The target is a DUF2835 family protein from Shewanellaceae.

Target sequence: MEFTFSISVSAKQYLAFYQGAATHVDVIDDTGRHLQINARYFRSFVTVSGIQGRFKLTLDSNGSFIELNRL

Starting nanobody, numbered sequentially along the chain: EVQLQESGGGLVQAGGSLRLSCAASGSITDSNVVGWYRQAPGKQREVVAVIFIEDVTLYVDSVKGRFTISRDNAKNTVYLQMNSLKPEDTAVYYCNVDAFRDSDNDEWGKGTLVTVSS

Folding the sequences together gives this model.
């Protein structure tokens, strides 16, 4: 299963995941589906401004995480 | 499994500096995410600074411009350079590696106490 979406998470918002106040990023994909994505999967895309851009999430047939790629 | 130990704390006057060390028992690389946290008396543990892949660093607003997180992978050590210290920075400081934690069980060390006097 593949999902494509845009995301904009500020540096302050991303640090909040390391505080433990939240664990998932909520997104709506390009087809209108609601996703809750574990914030740690974005850790290789973080910049000083947080995380912005377009991404593709790949899940297996059971809904388990396979990969997250920047488009 | 990587075990972490904090050191470098102490008593310092306001405006002073300290450098904290987070020594790892195993290898750490630029693919590990390491964070410094602190807990003041009667408060919840809070994130202070995190160093990410490719040495991207993020800081909470209260320490920006005063604190610098860095790492030396050859020494398996992450540092927190603390400058312009304030009494509000008084806390026990802890480090943690995100790459080794998938569960709700926190494996926190004893930490290192920083006391900033006015």
């Amino acid at each position: 299963m593949e999902f494509t979406f845009s995301i904009s998470v500020s540096a302050k918002q991303y640090l909040a995941f390391y505080q433990g106040a939240a664990t998932h990023v909520d997104v709506i994909d390009d087809t209108g589906r609601h996703l809750q994505i574990n914030a740690r999967y974005f850790r290789s895309f973080v910049t000083v401004s947080g995380i912005q851009g377009r991404f593709k999430l790949t899940l297996d047939s059971n809904g388990s995480f396979i990969e997250l790629n920047r488009l | 499994e990587v075990q972490l130990q904090e050191s470098g704390g102490g008593l310092v006057q306001a405006g002073g500096s300290l450098r904290l060390s987070c020594a790892a028992s195993g290898s750490i690389t630029d693919s590990n995410v390491v964070g410094w946290y602190r807990q003041a008396p009667g408060k919840q543990r809070e994130v202070v600074a995190v160093i990410f892949i490719e040495d991207v660093t993020l800081y909470v607003d209260s320490v920006k411009g005063r604190f610098t997180i860095s790492r030396d992978n050859a020494k398996n050590t992450v540092y927190l350079q603390m400058n312009s210290l304030k009494p509000e920075d008084t806390a026990v400081y802890y480090c943690n590696v995100d790459a080794f934690r998938d569960s709700d069980n926190d494996e926190w060390g004893k930490g290192t106490l920083v006391t900033v006097s006015s």

All structures and outcomes here are computed predictions, and none comes from an experiment.

## Candidate 1: V33L, F52Y, I53H

In the starting design, our first reference, V33 of CDR1 rests against the target's Y18 and R43. In CDR2, F52 meets the target's Y14, Y18 and V46, and I53 meets its S44. The candidate underperforms badly in silico and cannot be placed reliably on the target. Every replacement is larger or more polar, so crowding or a poorly accommodated polar group may be responsible.

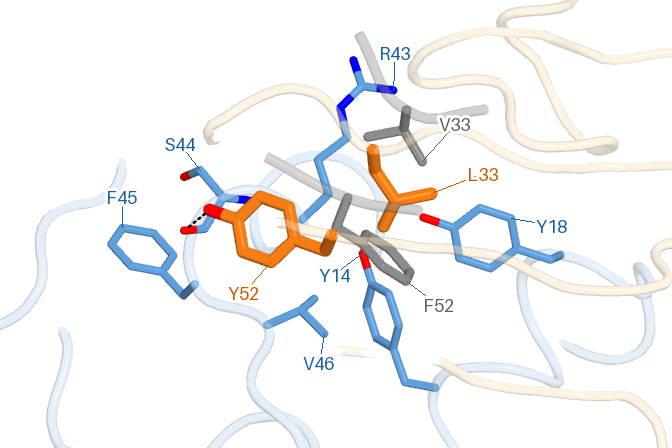
F52Y and V33L near the target's Y14, Y18, R43 and V46, with old side chains gray, new ones orange and target residues blue. The close-ups each come from a single predicted structure, whose polar contacts are dashed; some don't hold up in repeat predictions, and the text doesn't count them.

## Candidate 2: V50T, I53V, Y59H

All three mutations lie in CDR2. V50 contacts the target's L15 and Y18, I53 its S44, and Y59 grazes its L15. In silico, this combination underperforms the reference. V53 and H59 keep their predecessors' contacts, but T50 loses Y18 and only brushes L15. A hydroxyl may suit this hydrophobic patch less than a methyl, though V50T is not tested alone.

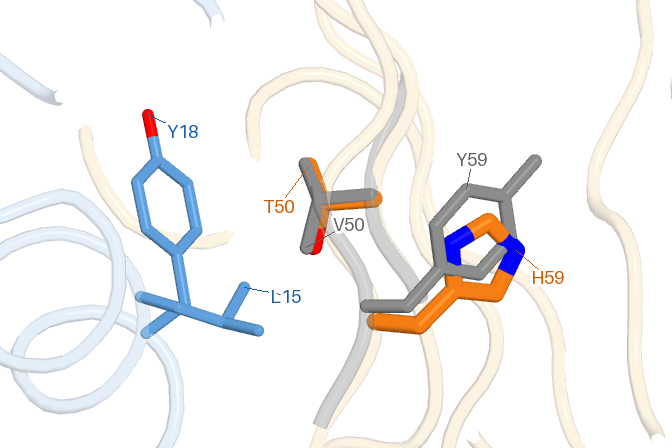
V50T and Y59H beside the target's L15 and Y18.

## Candidate 3: F100L

F100, in CDR3, has no consistent partner on the target. With leucine there, the design performs on a par with the reference, which stays. L100 reaches the target's F17, Y18, A39 and R40, and the binder's D98 forms a salt bridge with the target's R43. Added contacts evidently do not guarantee a better prediction.

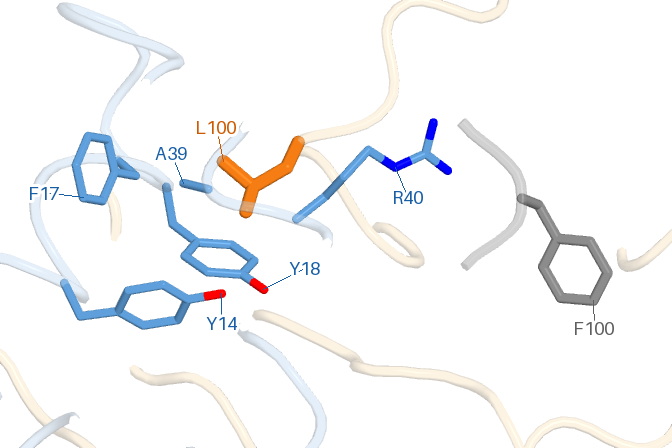
F100L near the target's F17, Y18, A39 and R40, with the old binder overlaid on the new pose.

## Candidate 4: I53S, D102Y

I53 leans on the target's S44, while D102 in CDR3 makes no lasting contact. The pair underperforms by a wide margin in silico. Neither new residue engages the target. Losing the nonpolar side chain at 53 may matter, but so may a change in CDR3's shape.

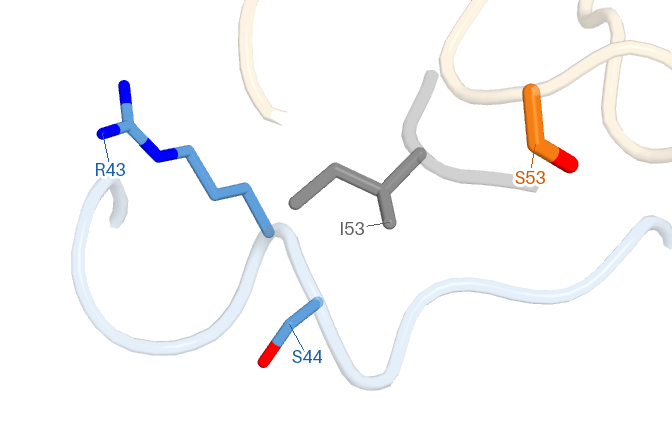
I53S beside the target's R43 and S44.

## Candidate 5: I53P, F100L

The mutations replace I53, which touches the target's S44, and the unengaged F100. This candidate outperforms in silico and becomes the reference. L100 again lies against the target's F17, Y18, A39 and R40, while P53 only skims its R43 and S44. Since F100L alone was neutral, proline appears to make the difference, by itself or together with leucine. Its ring restricts the backbone and may hold CDR2 in a favorable shape.

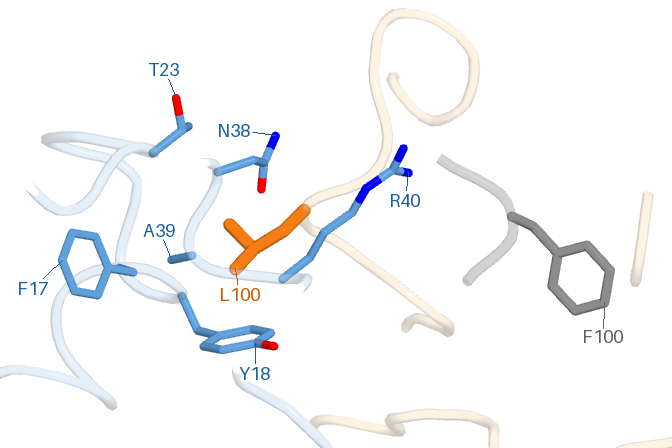
F100L near the target's F17, Y18, A39 and R40, with the old binder superposed on the new pose.

## Candidate 6: F52S, P53G, L58N

In CDR2, F52 sits against the target's Y14, Y18 and V46, P53 skims its R43 and S44, and L58 touches its A11 and L15. The result falls far below the reference in silico, with no dependable bound arrangement. Stripping away hydrophobic surface while loosening the loop with glycine probably leaves CDR2 little to hold on with.

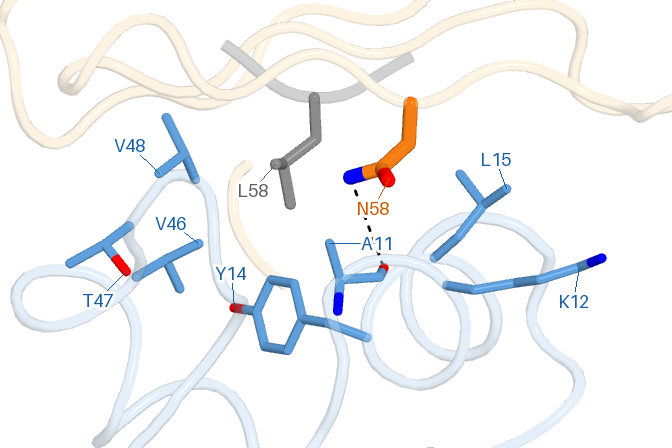
L58N near the target's A11, L15 and V48.

## Candidate 7: F52L, L100I

F52 contacts the target's Y14, Y18 and V46, and L100 its F17, Y18, A39 and R40. Although both replacements stay hydrophobic, the candidate underperforms heavily in silico. L52 trades Y18 for R43, and I100 trades F17 for T23. The binder's framework residue R45 also loses its backbone hydrogen bond to the target's Q19. The binder may sit differently without the aromatic ring, but this pair cannot separate the two mutations.

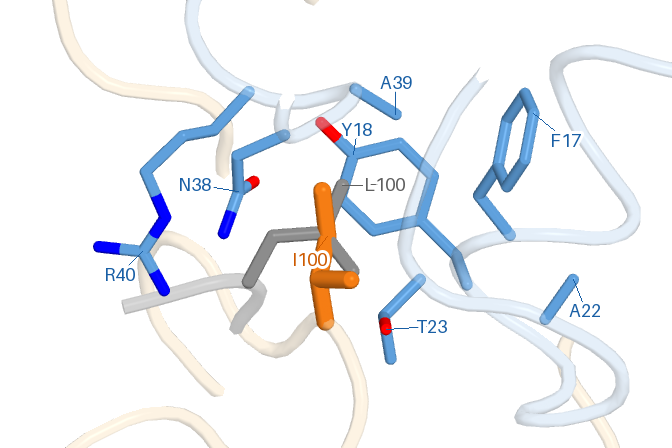
L100I among the target's F17, Y18, T23, A39 and R40.

## Candidate 8: D98E

D98, in CDR3, makes no sustained contact in the reference. Lengthening it by one methylene gives a design that outperforms in silico and takes over as the reference. E98 forms salt bridges with the target's R40 and R43, and both lies against and hydrogen-bonds to its Y18. The charge is unchanged, so the likely advantage is reach.

The rest of CDR3 adjusts too. D102 hydrogen-bonds to the target's Y41 and D106 pairs with its R40, while L100 leaves the target's F17, Y18 and A39.

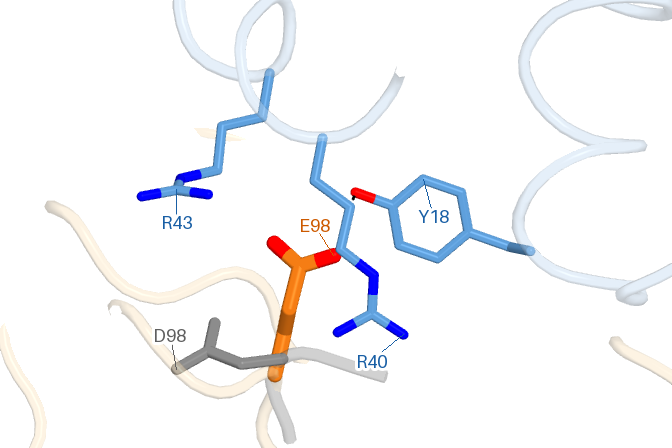
D98E with the target's Y18, R40 and R43.

## Candidate 9: L58Y, S103D

L58 touches the target's A11 and L15, and S103 in CDR3 has no regular partner. The outcome is essentially a tie, so the reference stays. Y58 extends its contacts to the target's Y14 and V46 and hydrogen-bonds to the backbone of its T47 and G50, while D103 remains unengaged. The contacts do not explain the lack of gain.

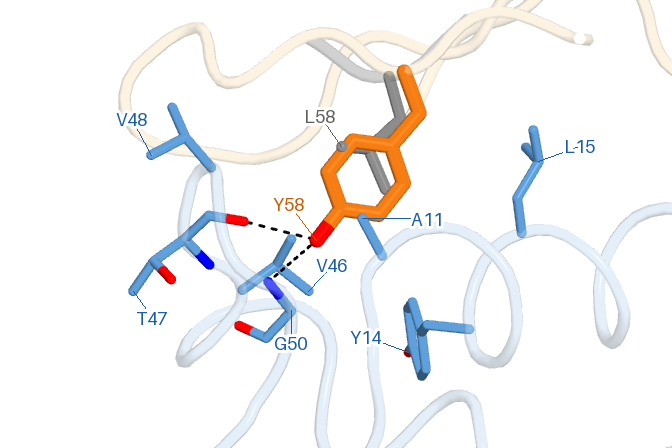
L58Y between the target's A11, Y14 and L15 and its V46, T47 and G50.

## Candidate 10: E98D, L100F, D102G

In CDR3, E98 engages the target's Y18, R40 and R43, L100 makes a backbone hydrogen bond to its R43, and D102 hydrogen-bonds to its Y41. The candidate underperforms in silico. D98 and G102 lose hold of the target, and the binder's D106 loses its salt bridge. F100 settles against the target's F17, Y18, T23, A39 and R40, but this apparently cannot make up for the polar network.

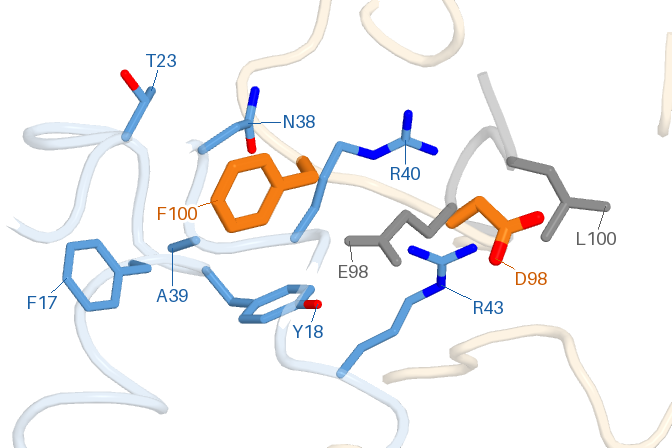
E98D and L100F near the target's F17, Y18, R40 and R43.

## Candidate 11: F52I, T57E, D106N

F52 now contacts the target's Y14, Y18, R43 and V46. T57 in CDR2 grazes the target's V48, and D106 in CDR3 pairs with its R40. In silico, the design underperforms sharply. I52 keeps only Y14 and V46, E57 still just brushes V48, and neutral N106 no longer holds R40. The lost ring and the lost charge are both plausible causes.

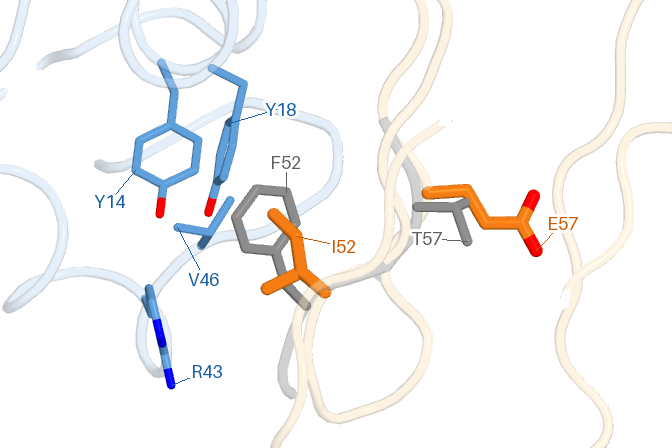
F52I and T57E, shown with the target's Y14, Y18, R43 and V46.

## Candidate 12: S31R

S31, in CDR1, does not regularly touch the target. Arginine leaves performance about level, and the reference is kept. R31 finds no partner either, which suggests a peripheral position. The binder's F52 loses contact with the target's R43 at no evident cost.

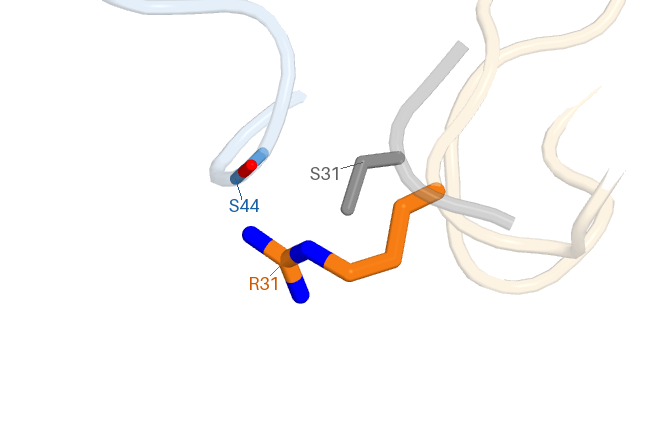
S31R near the target's S44.

## Candidate 13: F52L

This mutation changes only the CDR2 ring that meets the target's Y14, Y18, R43 and V46. It underperforms severely in silico, so losing phenylalanine is enough for a large drop. L52 still touches Y14, Y18 and V46, and the missing R43 contact is an unlikely cause, since candidate 12 lost it too. A broad, flat ring probably fits against the target's tyrosines better than a branched chain does.

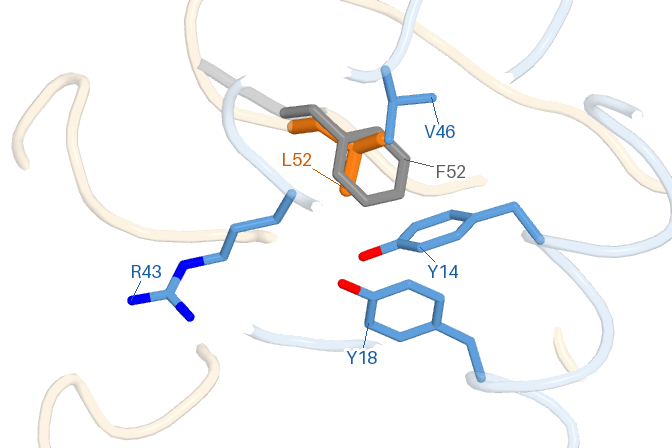
F52L among the target's Y14, Y18, R43 and V46.

## Candidate 14: S31N

The unengaged S31 of CDR1 now becomes asparagine. Performance is about unchanged, and the reference stands. N31 also stays clear of the target, which probably explains why serine, arginine and asparagine fare alike.

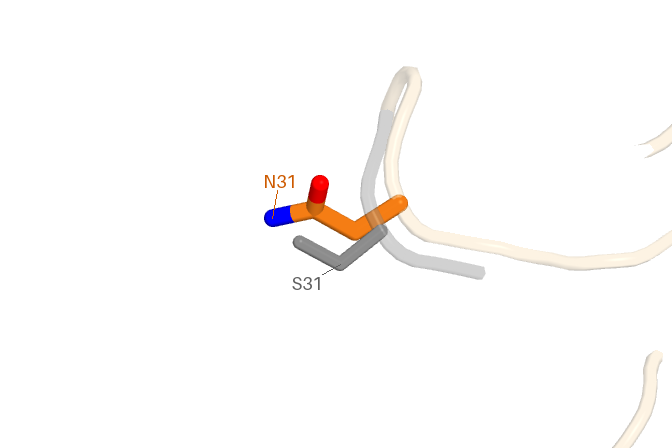
S31N, with no target residue close enough to be drawn.

## Candidate 15: V50Y, E98D, L100Q

V50 in CDR2 touches the target's L15. In CDR3, E98 engages the target's Y18, R40 and R43, and the backbone of L100 bonds to its R43. The candidate underperforms drastically in silico and yields no trustworthy complex. Tyrosine may be too bulky at 50, and aspartate gives up glutamate's reach, but their effects cannot be separated from that of L100Q.

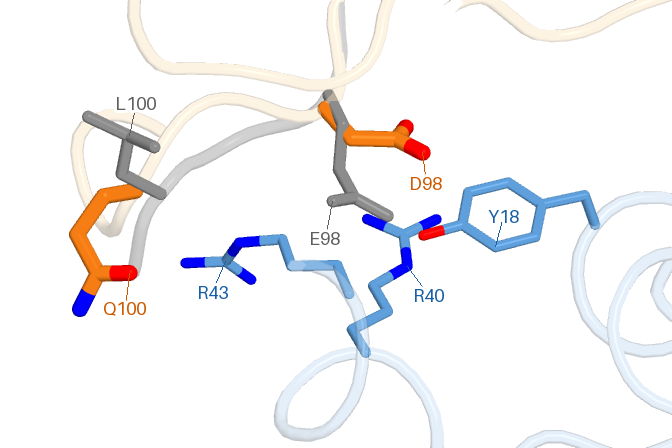
E98D and L100Q near the target's Y18, R40 and R43, with the variant overlaid on the earlier design's pose.

## Candidate 16: V34L, E54R, L58Y

Neither V34 in CDR1 nor E54 in CDR2 holds a contact with the target, while L58 touches its A11 and L15. Together these mutations outperform in silico, giving a new reference. R54 hydrogen-bonds to the backbone of the target's S44 and V46, plausibly because its long side chain can reach carbonyls where a helix gives way to a loop. Y58 repeats its contacts from candidate 9, and L34 stays off the target. Because L58Y brought no gain in that earlier combination, R54 is a tempting explanation, but it is never tested alone.

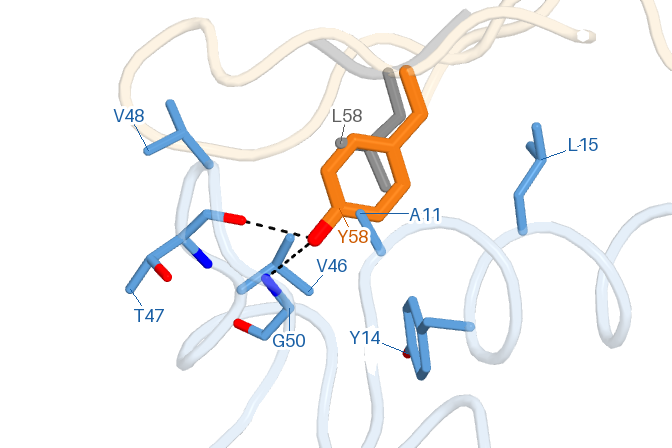
L58Y with the target's A11, Y14, L15, V46, T47 and G50.

## Candidate 17: F52I, R54W

In CDR2, F52 lies against the target's Y14, Y18 and V46, and R54 bonds to the backbone of its S44 and V46. The design greatly underperforms in silico, and its placement on the target is uncertain. Isoleucine removes the ring at 52, and tryptophan is unlikely to reproduce arginine's hydrogen bonds. Either could contribute.

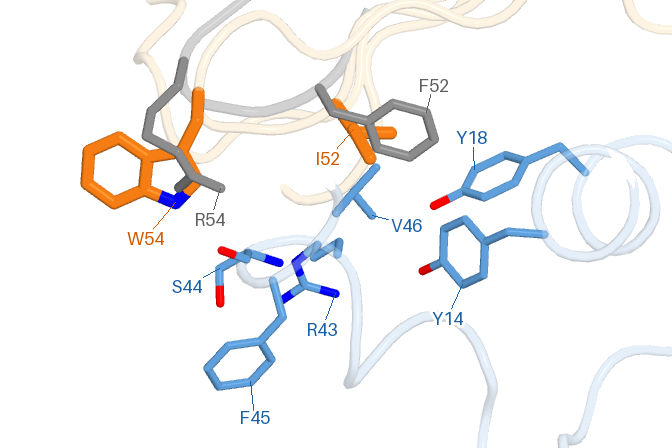
F52I and R54W near the target's Y14, Y18, S44 and V46, with the variant superposed on the earlier design's pose.

## The overall best design

Candidate 16 carries V34L, I53P, E54R, L58Y, D98E and F100L. It far outperforms the starting design in silico, and its interface is predicted with confidence.

Final sequence: EVQLQESGGGLVQAGGSLRLSCAASGSITDSNVLGWYRQAPGKQREVVAVIFPRDVTYYVDSVKGRFTISRDNAKNTVYLQMNSLKPEDTAVYYCNVEALRDSDNDEWGKGTLVTVSS

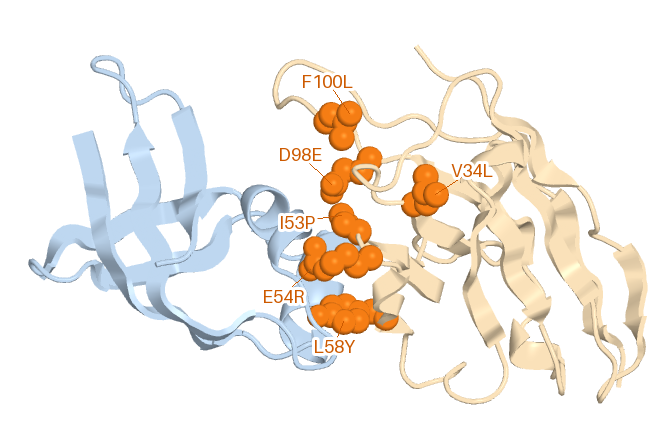
The whole final complex, with the target pale blue, the binder pale orange and side chains that differ from the start as orange spheres.

## What this target wants from a binder

The predictions favor a hydrophobic CDR2 face against the target's Y14, L15, Y18 and V46. Phenylalanine at binder position 52 is the clearest preference, since every candidate that replaces it falls far behind. Valines at 33, 47 and 50 supply small nonpolar neighbors. The framework adds backbone hydrogen bonds from R45 and V47 to the target's Q19, and a salt bridge from D61 to its K12.

Around the target's R40 and R43, the predictions favor acidic CDR3 residues with enough reach. Glutamate at 98 has direct support, with D106 pairing with the target's R40 and D102 bonding to its Y41. Proline at 53, leucine at 100, and the hydrogen-bond donors R54 and Y58 are favored in combination, with less certain individual roles.

The predictions argue against an aliphatic residue at 52 and a shorter acid at 98. More tentatively, they disfavor polar or bulky residues at 50, serine or glycine at 53, and removing the charges at 102 and 106. Position 31 tolerates both substitutions tried and gains from neither.